How does a small protein grip the edge of a β-strand? Exposed backbone offers hydrogen bonds, but water competes for them, and the side chains around this site mix oily surfaces with charges of both signs. The target is a BppU N-terminal domain-containing protein from the Patescibacteria group, and the binder is a 67-residue miniprotein. All structures and binding outcomes here are computed predictions, not measurements.

Target sequence: MSDIRVFKERANILDIDMGIDVSADTITSQIRSKPDVSGALIATWVVTKPNGGSDGLIRLTISAAVASNIEATGGYMDVKRVSAGEPYPGWDRPLEVEIIGVVTE

Starting binder: QKILKRFILVRFRLKDGSRYPLVIIEFEDPDGSTSRTHIFNASKPDESEEEMKKRFERFLKYVEENQ

In silico complex, binder last:
């Protein structure tokens, strides 16, 4: 089973508890066709910090409209954090993403 | 009112075998307009098991209150 599902017919929100203060950090996240940067870009998560980041909460969003334009059926994602010029790996491995559409119109 | 869809542990074998790196909890709004997933990162550096358990309890309370 996939780790993360993205649904083409609805808004997709991932709330992530990073466990650390990320208020001063640059956080980005992408879905790619391969579990590395050589994969084709499938989608980019819009990253926000609902409470400013001091509590470690980040929010990743892909709108229904953006999700519906995705041509792929699956991919891989991670979260990249840059803190005071020091890169930190987000997870031990990329997460597997399944992109779920509707079959009947 | 949110509908629980999935609860997943994304596990890696650490050298000592002691920690789960991510807990993923997926919900759906009752009208199906939004998918909301909560992710807890258990791999915090320099965090004791007891500190992690307390942080996880706060995470679960947040999930309950903010599905």
């Amino acid at each position: 089973m996939s780790d993360i599902r993205v649904f083409k017919e609805r808004a997709n929100i991932l709330d992530i508890d990073m466990g650390i203060d990320v208020s001063a950090d640059t956080i980005t996240s992408q879905i790619r066709s391969k579990p590395d940067v050589s994969g084709a870009l499938i989608a980019t998560w819009v990253v926000t910090k609902p409470n400013g980041g001091s509590d470690g909460l980040i929010r990743l969003t892909i709108s229904a409209a953006v999700a519906s334009n995705i041509e792929a059926t699956g991919g891989y994602m991670d979260v990249k954090r840059v803190s005071a010029g020091e890169p930190y790996p987000g997870w031990d491995r990329p997460l597997e993403v399944e992109i779920i559409g509707v079959v009947t119109e | 009112q949110k509908i629980l869809k999935r609860f997943i542990l994304v596990r890696f074998r650490l050298k000592d075998g002691s920690r789960y790196p991510l807990v993923i909890i997926e919900f759906e709004d009752p009208d199906g307009s939004t998918s909301r997933t909560h992710i807890f990162n258990a791999s915090k550096p320099d965090e004791s098991e007891e500190e992690m358990k307390k942080r996880f309890e706060r995470f679960l309370k947040y999930v309950e209150e903010n599905q």

Each round makes swaps in the binder and compares the result with the parent, the best design so far.

## Round 1

Q: What does E28K+F59Y do, in the second strand and the helix?

A: Predicted binding is sharply reduced, with no reliable pose, so the parent stays. Binder Glu28 forms a salt bridge with target Arg10, while binder Phe59 only grazes target Asp17. Lysine beside arginine is the likelier problem, though neither swap is tested alone.

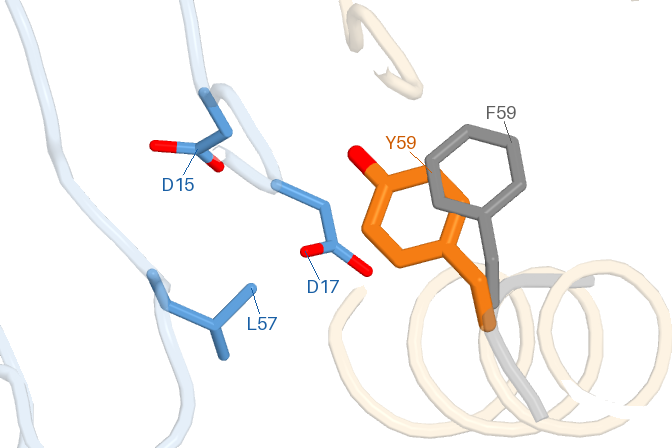
F59Y near target Asp15, Asp17 and Leu57, with the old side chain gray, the new one orange and target residues blue. Only one of the repeated predictions is pictured each time, with dashes for its possible hydrogen bonds; some don't hold up in repeat predictions, and the text doesn't count them.

## Round 2

Q: How does I24T fare in the second strand?

A: It greatly reduces predicted binding and is dropped. Binder Ile24 rests against target Asp3 and Ile4. Threonine keeps the branched shape but is smaller and polar, and the complex becomes uncertain, suggesting that nonpolar bulk matters here.

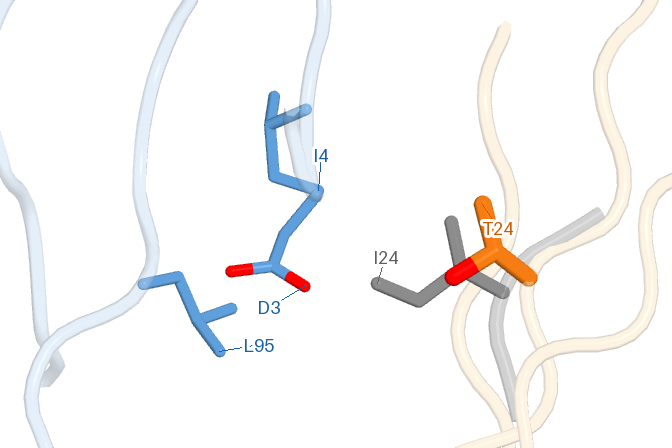
I24T with target Asp3, Ile4 and Leu95.

## Round 3

Q: What follows from I39K in the third strand?

A: Predicted binding is much reduced, and the parent stands. Binder Ile39 lies against target Leu14 and Ile16 while its backbone pairs with target Asp15 and Asp17. Lysine yields no dependable pose, probably because this oily patch cannot accommodate a charge.

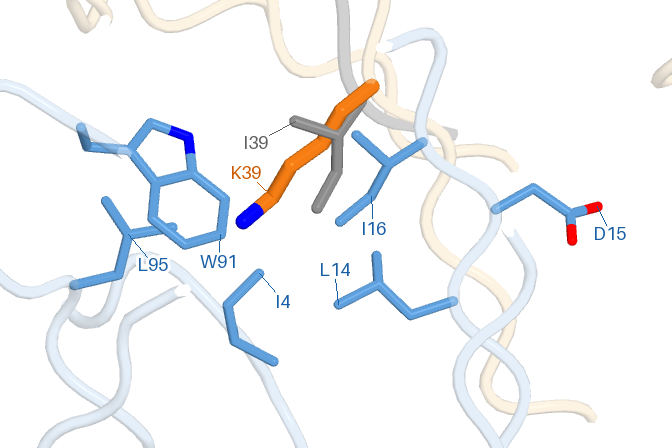
I39K among target Ile4, Leu14, Ile16, Trp91 and Leu95.

## Round 4

Q: And K5E+E26S, in the first two strands?

A: The pair is discarded, with predicted binding heavily reduced. Binder Lys5 hardly reaches target Arg5, whereas binder Glu26 makes a salt bridge to it. Serine cannot replace that charge, which may be why no convincing complex emerges, but Glu5 could contribute.

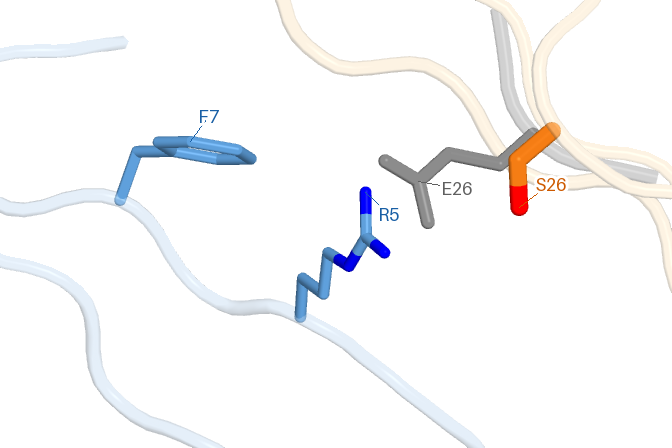
E26S beside target Arg5 and Phe7.

## Round 5

Q: What happens with L22E+F40H?

A: Predicted binding is severely reduced, so neither swap is kept. Binder Leu22 sits on target Trp91 and Leu95, and binder Phe40 covers target Asp17. The variant cannot be placed with confidence. A carboxylate on that hydrophobic surface seems costly, although histidine may share the blame.

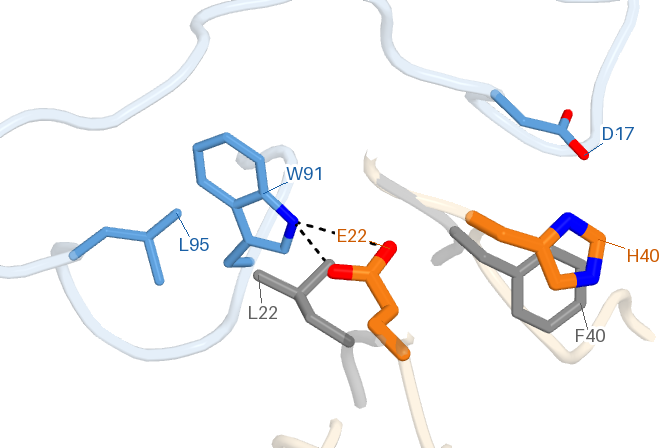
L22E+F40H with target Asp17, Trp91 and Leu95.

## Round 6

Q: What does S35N bring to the third strand?

A: Predicted binding is improved, and this becomes the parent. Like serine, binder Asn35 touches target Phe7 and pairs its backbone with target Ala11 and Ile13, but it gives up the contact with target Arg10. These contacts do not explain the gain.

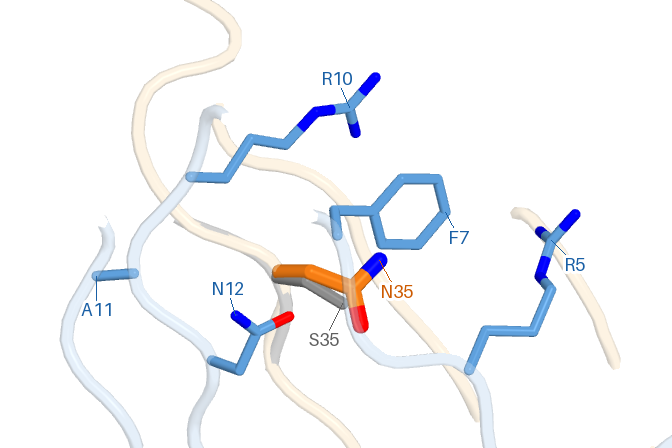
S35N near target Phe7, Arg10, Ala11 and Asn12.

## Round 7

Q: Where does R6L+K44R lead?

A: To greatly reduced predicted binding, leaving the parent in place. Binder Arg6 hydrogen-bonds to target Ser2 and Asp3, whereas leucine makes no lasting contact. Binder Arg44 preserves lysine's bond to the backbone of target Gly19 and adds contact with target Ile20, so losing Arg6 looks the more likely cause.

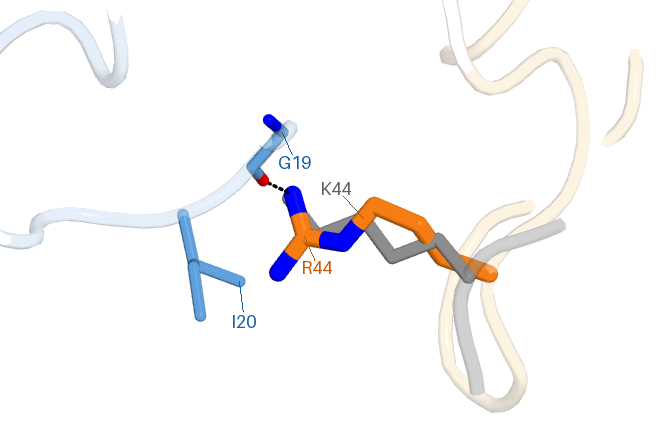
K44R beside target Gly19 and Ile20.

## Round 8

Q: What comes of F12L+R36H, in a loop and the third strand?

A: Together they improve predicted binding and are carried forward. Binder Leu12 keeps phenylalanine's contact with target Arg93 and adds Trp91, while neighboring binder Arg13 gains backbone bonds to target Asp92. Binder His36 stays on target Ile13 and trades a salt bridge with target Asp15 for a hydrogen bond, plausibly easing repulsion from target Arg59. Either swap could be responsible.

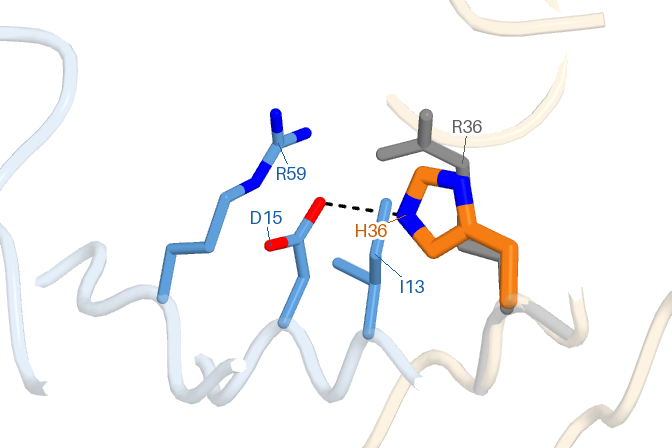
R36H with target Ile13, Asp15 and Arg59.

## Round 9

Q: How about H36V+H38Q, on the same strand?

A: Predicted binding is reduced by a wide margin, and the parent remains. Binder Val36 retains target Ile13 but loses histidine's hydrogen bond to target Asp15. Binder Gln38 forms its own bond to that aspartate, which His38 scarcely touched. Moving the donor apparently does not compensate.

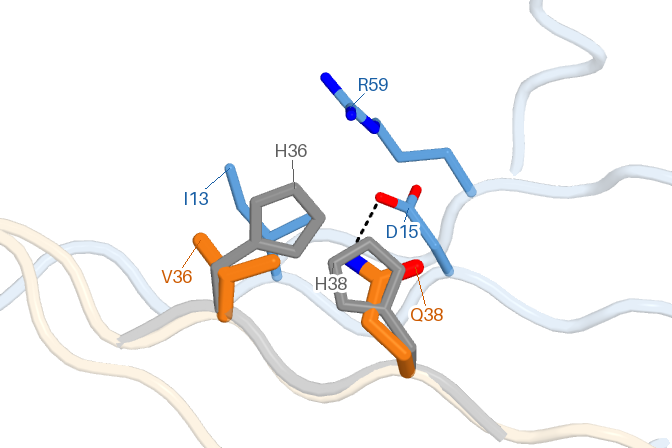
H36V+H38Q near target Ile13, Asp15 and Arg59.

## Round 10

Q: What is the effect of T37K+I39L?

A: A steep reduction in predicted binding rules the pair out. Binder Thr37 and Ile39 both pair with the target backbone and lean on target Leu14. Lysine brings charge to that patch, and leucine removes the β-branching that suits strands. Either could explain the lack of a credible pose.

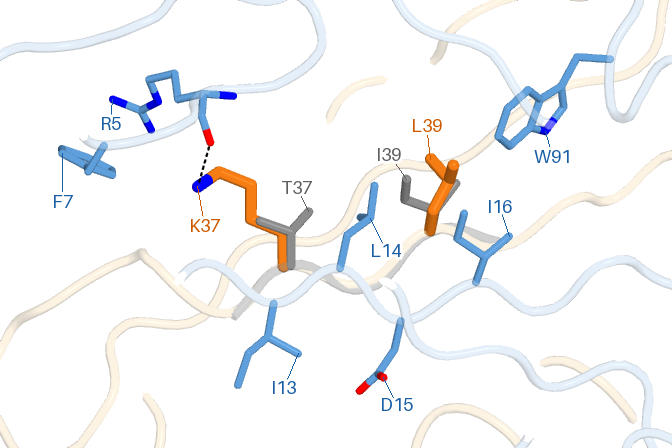
T37K+I39L with target Ile13, Leu14, Asp15 and Ile16.

## Round 11

Q: What does I8V+N35F change?

A: Predicted binding is far reduced, so the parent is kept. Binder Val8 loses isoleucine's faint contact with the target's N-terminus. Binder Phe35 keeps its backbone pairing and reaches target Arg5 as well as Phe7, but binder Glu28 and Gly32 lose contacts with target Arg10. The ring may crowd this corner.

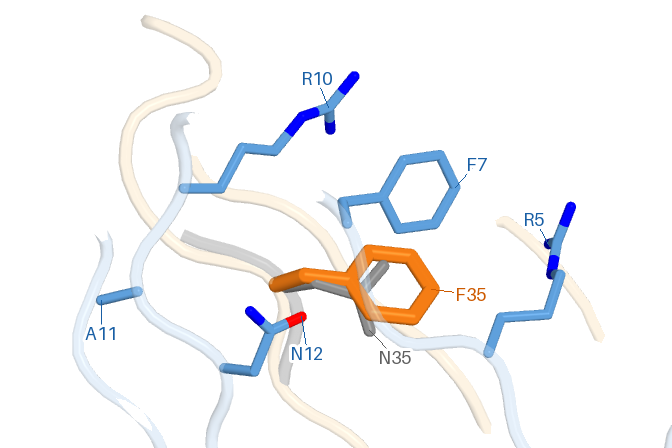
N35F near target Arg5, Phe7 and Arg10.

## Round 12

Q: How does T34I compare, at the start of the third strand?

A: Predicted binding is essentially unchanged, and the parent stays. Binder Thr34 touches target Ala11 and Ile13, while isoleucine touches only Ile13. The hydroxyl seems dispensable.

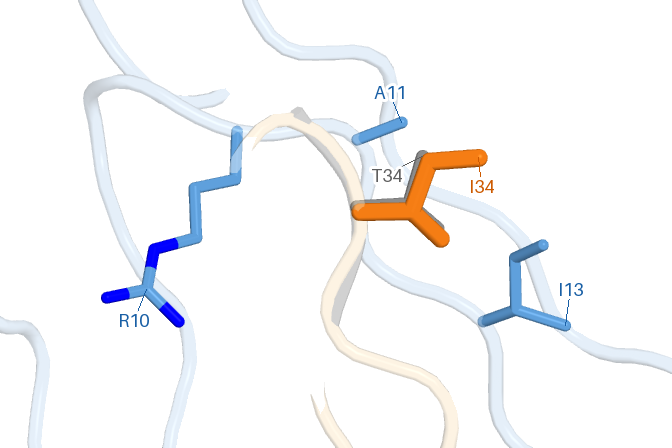
T34I with target Arg10, Ala11 and Ile13.

## Round 13

Q: What results from L12F+E26A?

A: Predicted binding is strongly reduced, and both are set aside. Binder Ala26 cannot make glutamate's salt bridge to target Arg5, echoing round 4. Restored binder Phe12 touches target Asp92 instead of Trp91 and Arg93, and binder Arg13 loses its backbone pairing with Asp92. Both changes may matter.

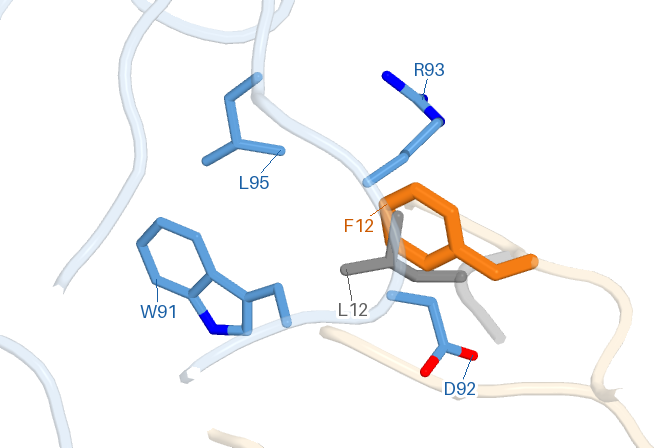
L12F beside target Trp91, Asp92, Arg93 and Leu95.

## Round 14

Q: What about R6D+T34I?

A: The parent holds, as predicted binding is drastically reduced and no trustworthy pose appears. T34I alone was neutral, which points to R6D. Aspartate cannot donate arginine's hydrogen bonds to the backbone of target Ser2 and Asp3, and it may repel the Asp3 side chain.

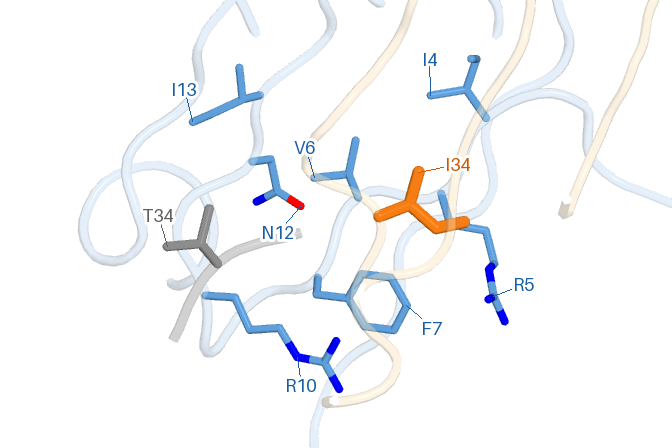
T34I, with the variant laid onto the earlier design's pose, near target Arg10, Asn12 and Ile13.

## Round 15

Q: How does the third strand take H38E+F40W?

A: Predicted binding is considerably reduced, and the parent continues. Binder Glu38, like histidine, merely brushes target Asp15, and binder Trp40 covers target Asp17 as phenylalanine did. Binder Lys44 loses its bond to target Gly19. Adding acid near two aspartates may hurt, as may the larger ring.

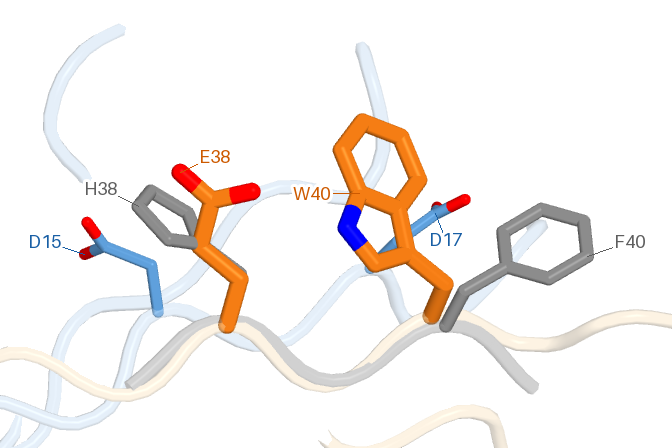
H38E+F40W with target Asp15 and Asp17.

## Round 16

Q: What do the isomer swaps I8L+I24L do?

A: They reduce predicted binding and are not kept. Binder Leu8 remains marginal at the target's N-terminus, and binder Leu24 only skims target Asp3, where isoleucine sat firmly. Farther off, binder Glu28 loses its salt bridge to target Arg10. Side-chain shape appears to matter even at equal size.

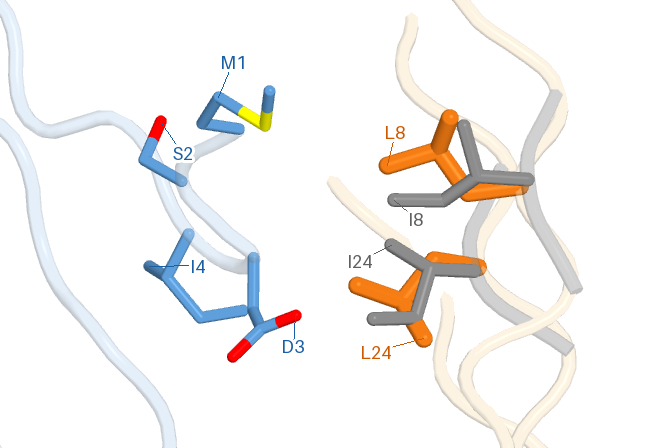
I8L+I24L near target Met1, Ser2, Asp3 and Ile4.

## Round 17

Q: What does F40T do by itself?

A: Predicted binding is reduced, so Phe40 stays. Binder Thr40 hydrogen-bonds to target Asp17 instead of covering it, and binder Arg55 loses its contacts with target Asp17 and Gly19. An exposed hydrogen bond is probably worth less than the ring's packing.

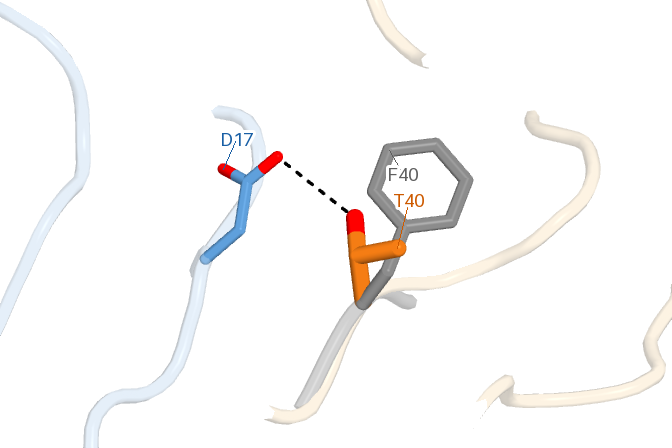
F40T beside target Asp17.

## Round 18

Q: What happens with T34V+N41Q, at opposite ends of the third strand?

A: Improved predicted binding makes this the new parent. Binder Val34 keeps target Ile13 and drops Ala11. Binder Asn41 had only slight contact by now, but the longer Gln41 lies against target Tyr88, hydrogen-bonds to Trp91 and restores backbone pairing with Asp17. Binder Asp16 also meets target Pro89, though binder Arg55 loses its salt bridge to target Asp17. Glutamine's reach is a plausible cause, but it is not isolated.

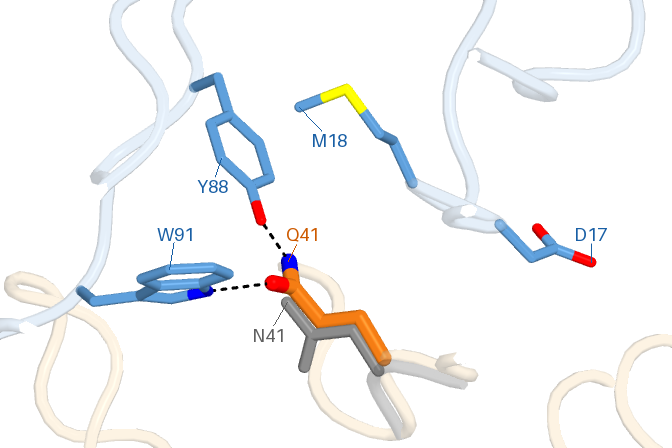
N41Q with target Asp17, Met18, Tyr88 and Trp91.

## Round 19

Q: How does V10L+T37I turn out?

A: Predicted binding is very much reduced, and the parent is retained. Binder Leu10 loosens valine's contact with target Asp3. Binder Ile37 keeps its backbone pairing and adds target Ile4 to Leu14, but binder Arg11 and Arg13 lose hydrogen bonds to target Arg93 and Asp92. Extra bulk may displace that loop.

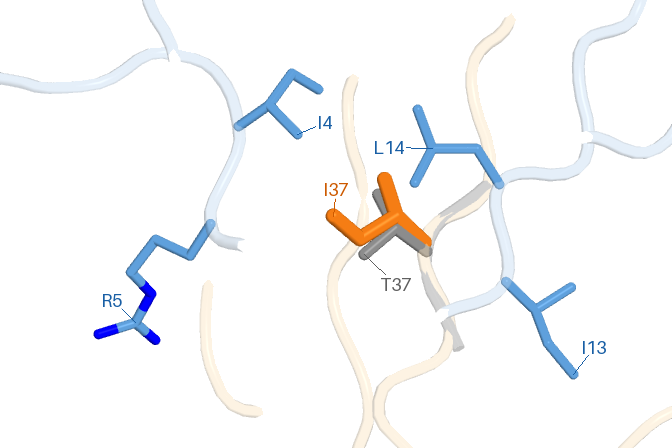
T37I near target Ile4, Arg5, Ile13 and Leu14.

## What the target wants

The best design comes from round 18 and carries F12L+T34V+S35N+R36H+N41Q. Its predicted binding is greatly improved over the start, and its modelled interface is confident.

Final binder: QKILKRFILVRLRLKDGSRYPLVIIEFEDPDGSVNHTHIFQASKPDESEEEMKKRFERFLKYVEENQ

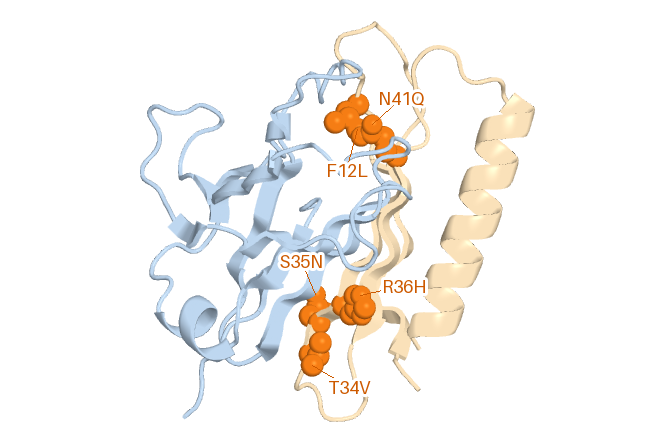
The whole final complex, with the target pale blue, the binder pale orange and side chains that differ from the start as orange spheres.

The predictions favor a binder strand whose positions 35, 37, 39 and 41 pair with the target backbone from Ala11 to Asp17. Along it, they favor compact Asn35, β-branched Thr37 and Ile39 against target Leu14 and Ile16, His36 as a donor to target Asp15, Phe40 over target Asp17, and Gln41 reaching target Tyr88 and Trp91. Position 34 tolerates small or branched nonpolar side chains such as valine and isoleucine.

Around that strand, they favor binder Leu12 and Leu22 on target Trp91, Ile24 by target Asp3, Arg6 bonding to the target's N-terminal backbone, and Glu26 and Glu28 facing target Arg5 and Arg10. Many of these preferences rest on paired swaps and remain tentative. The predictions argue against charge on the oily patches, removing those glutamates or Arg6, and extra bulk at the center of the interface, even when it adds a contact.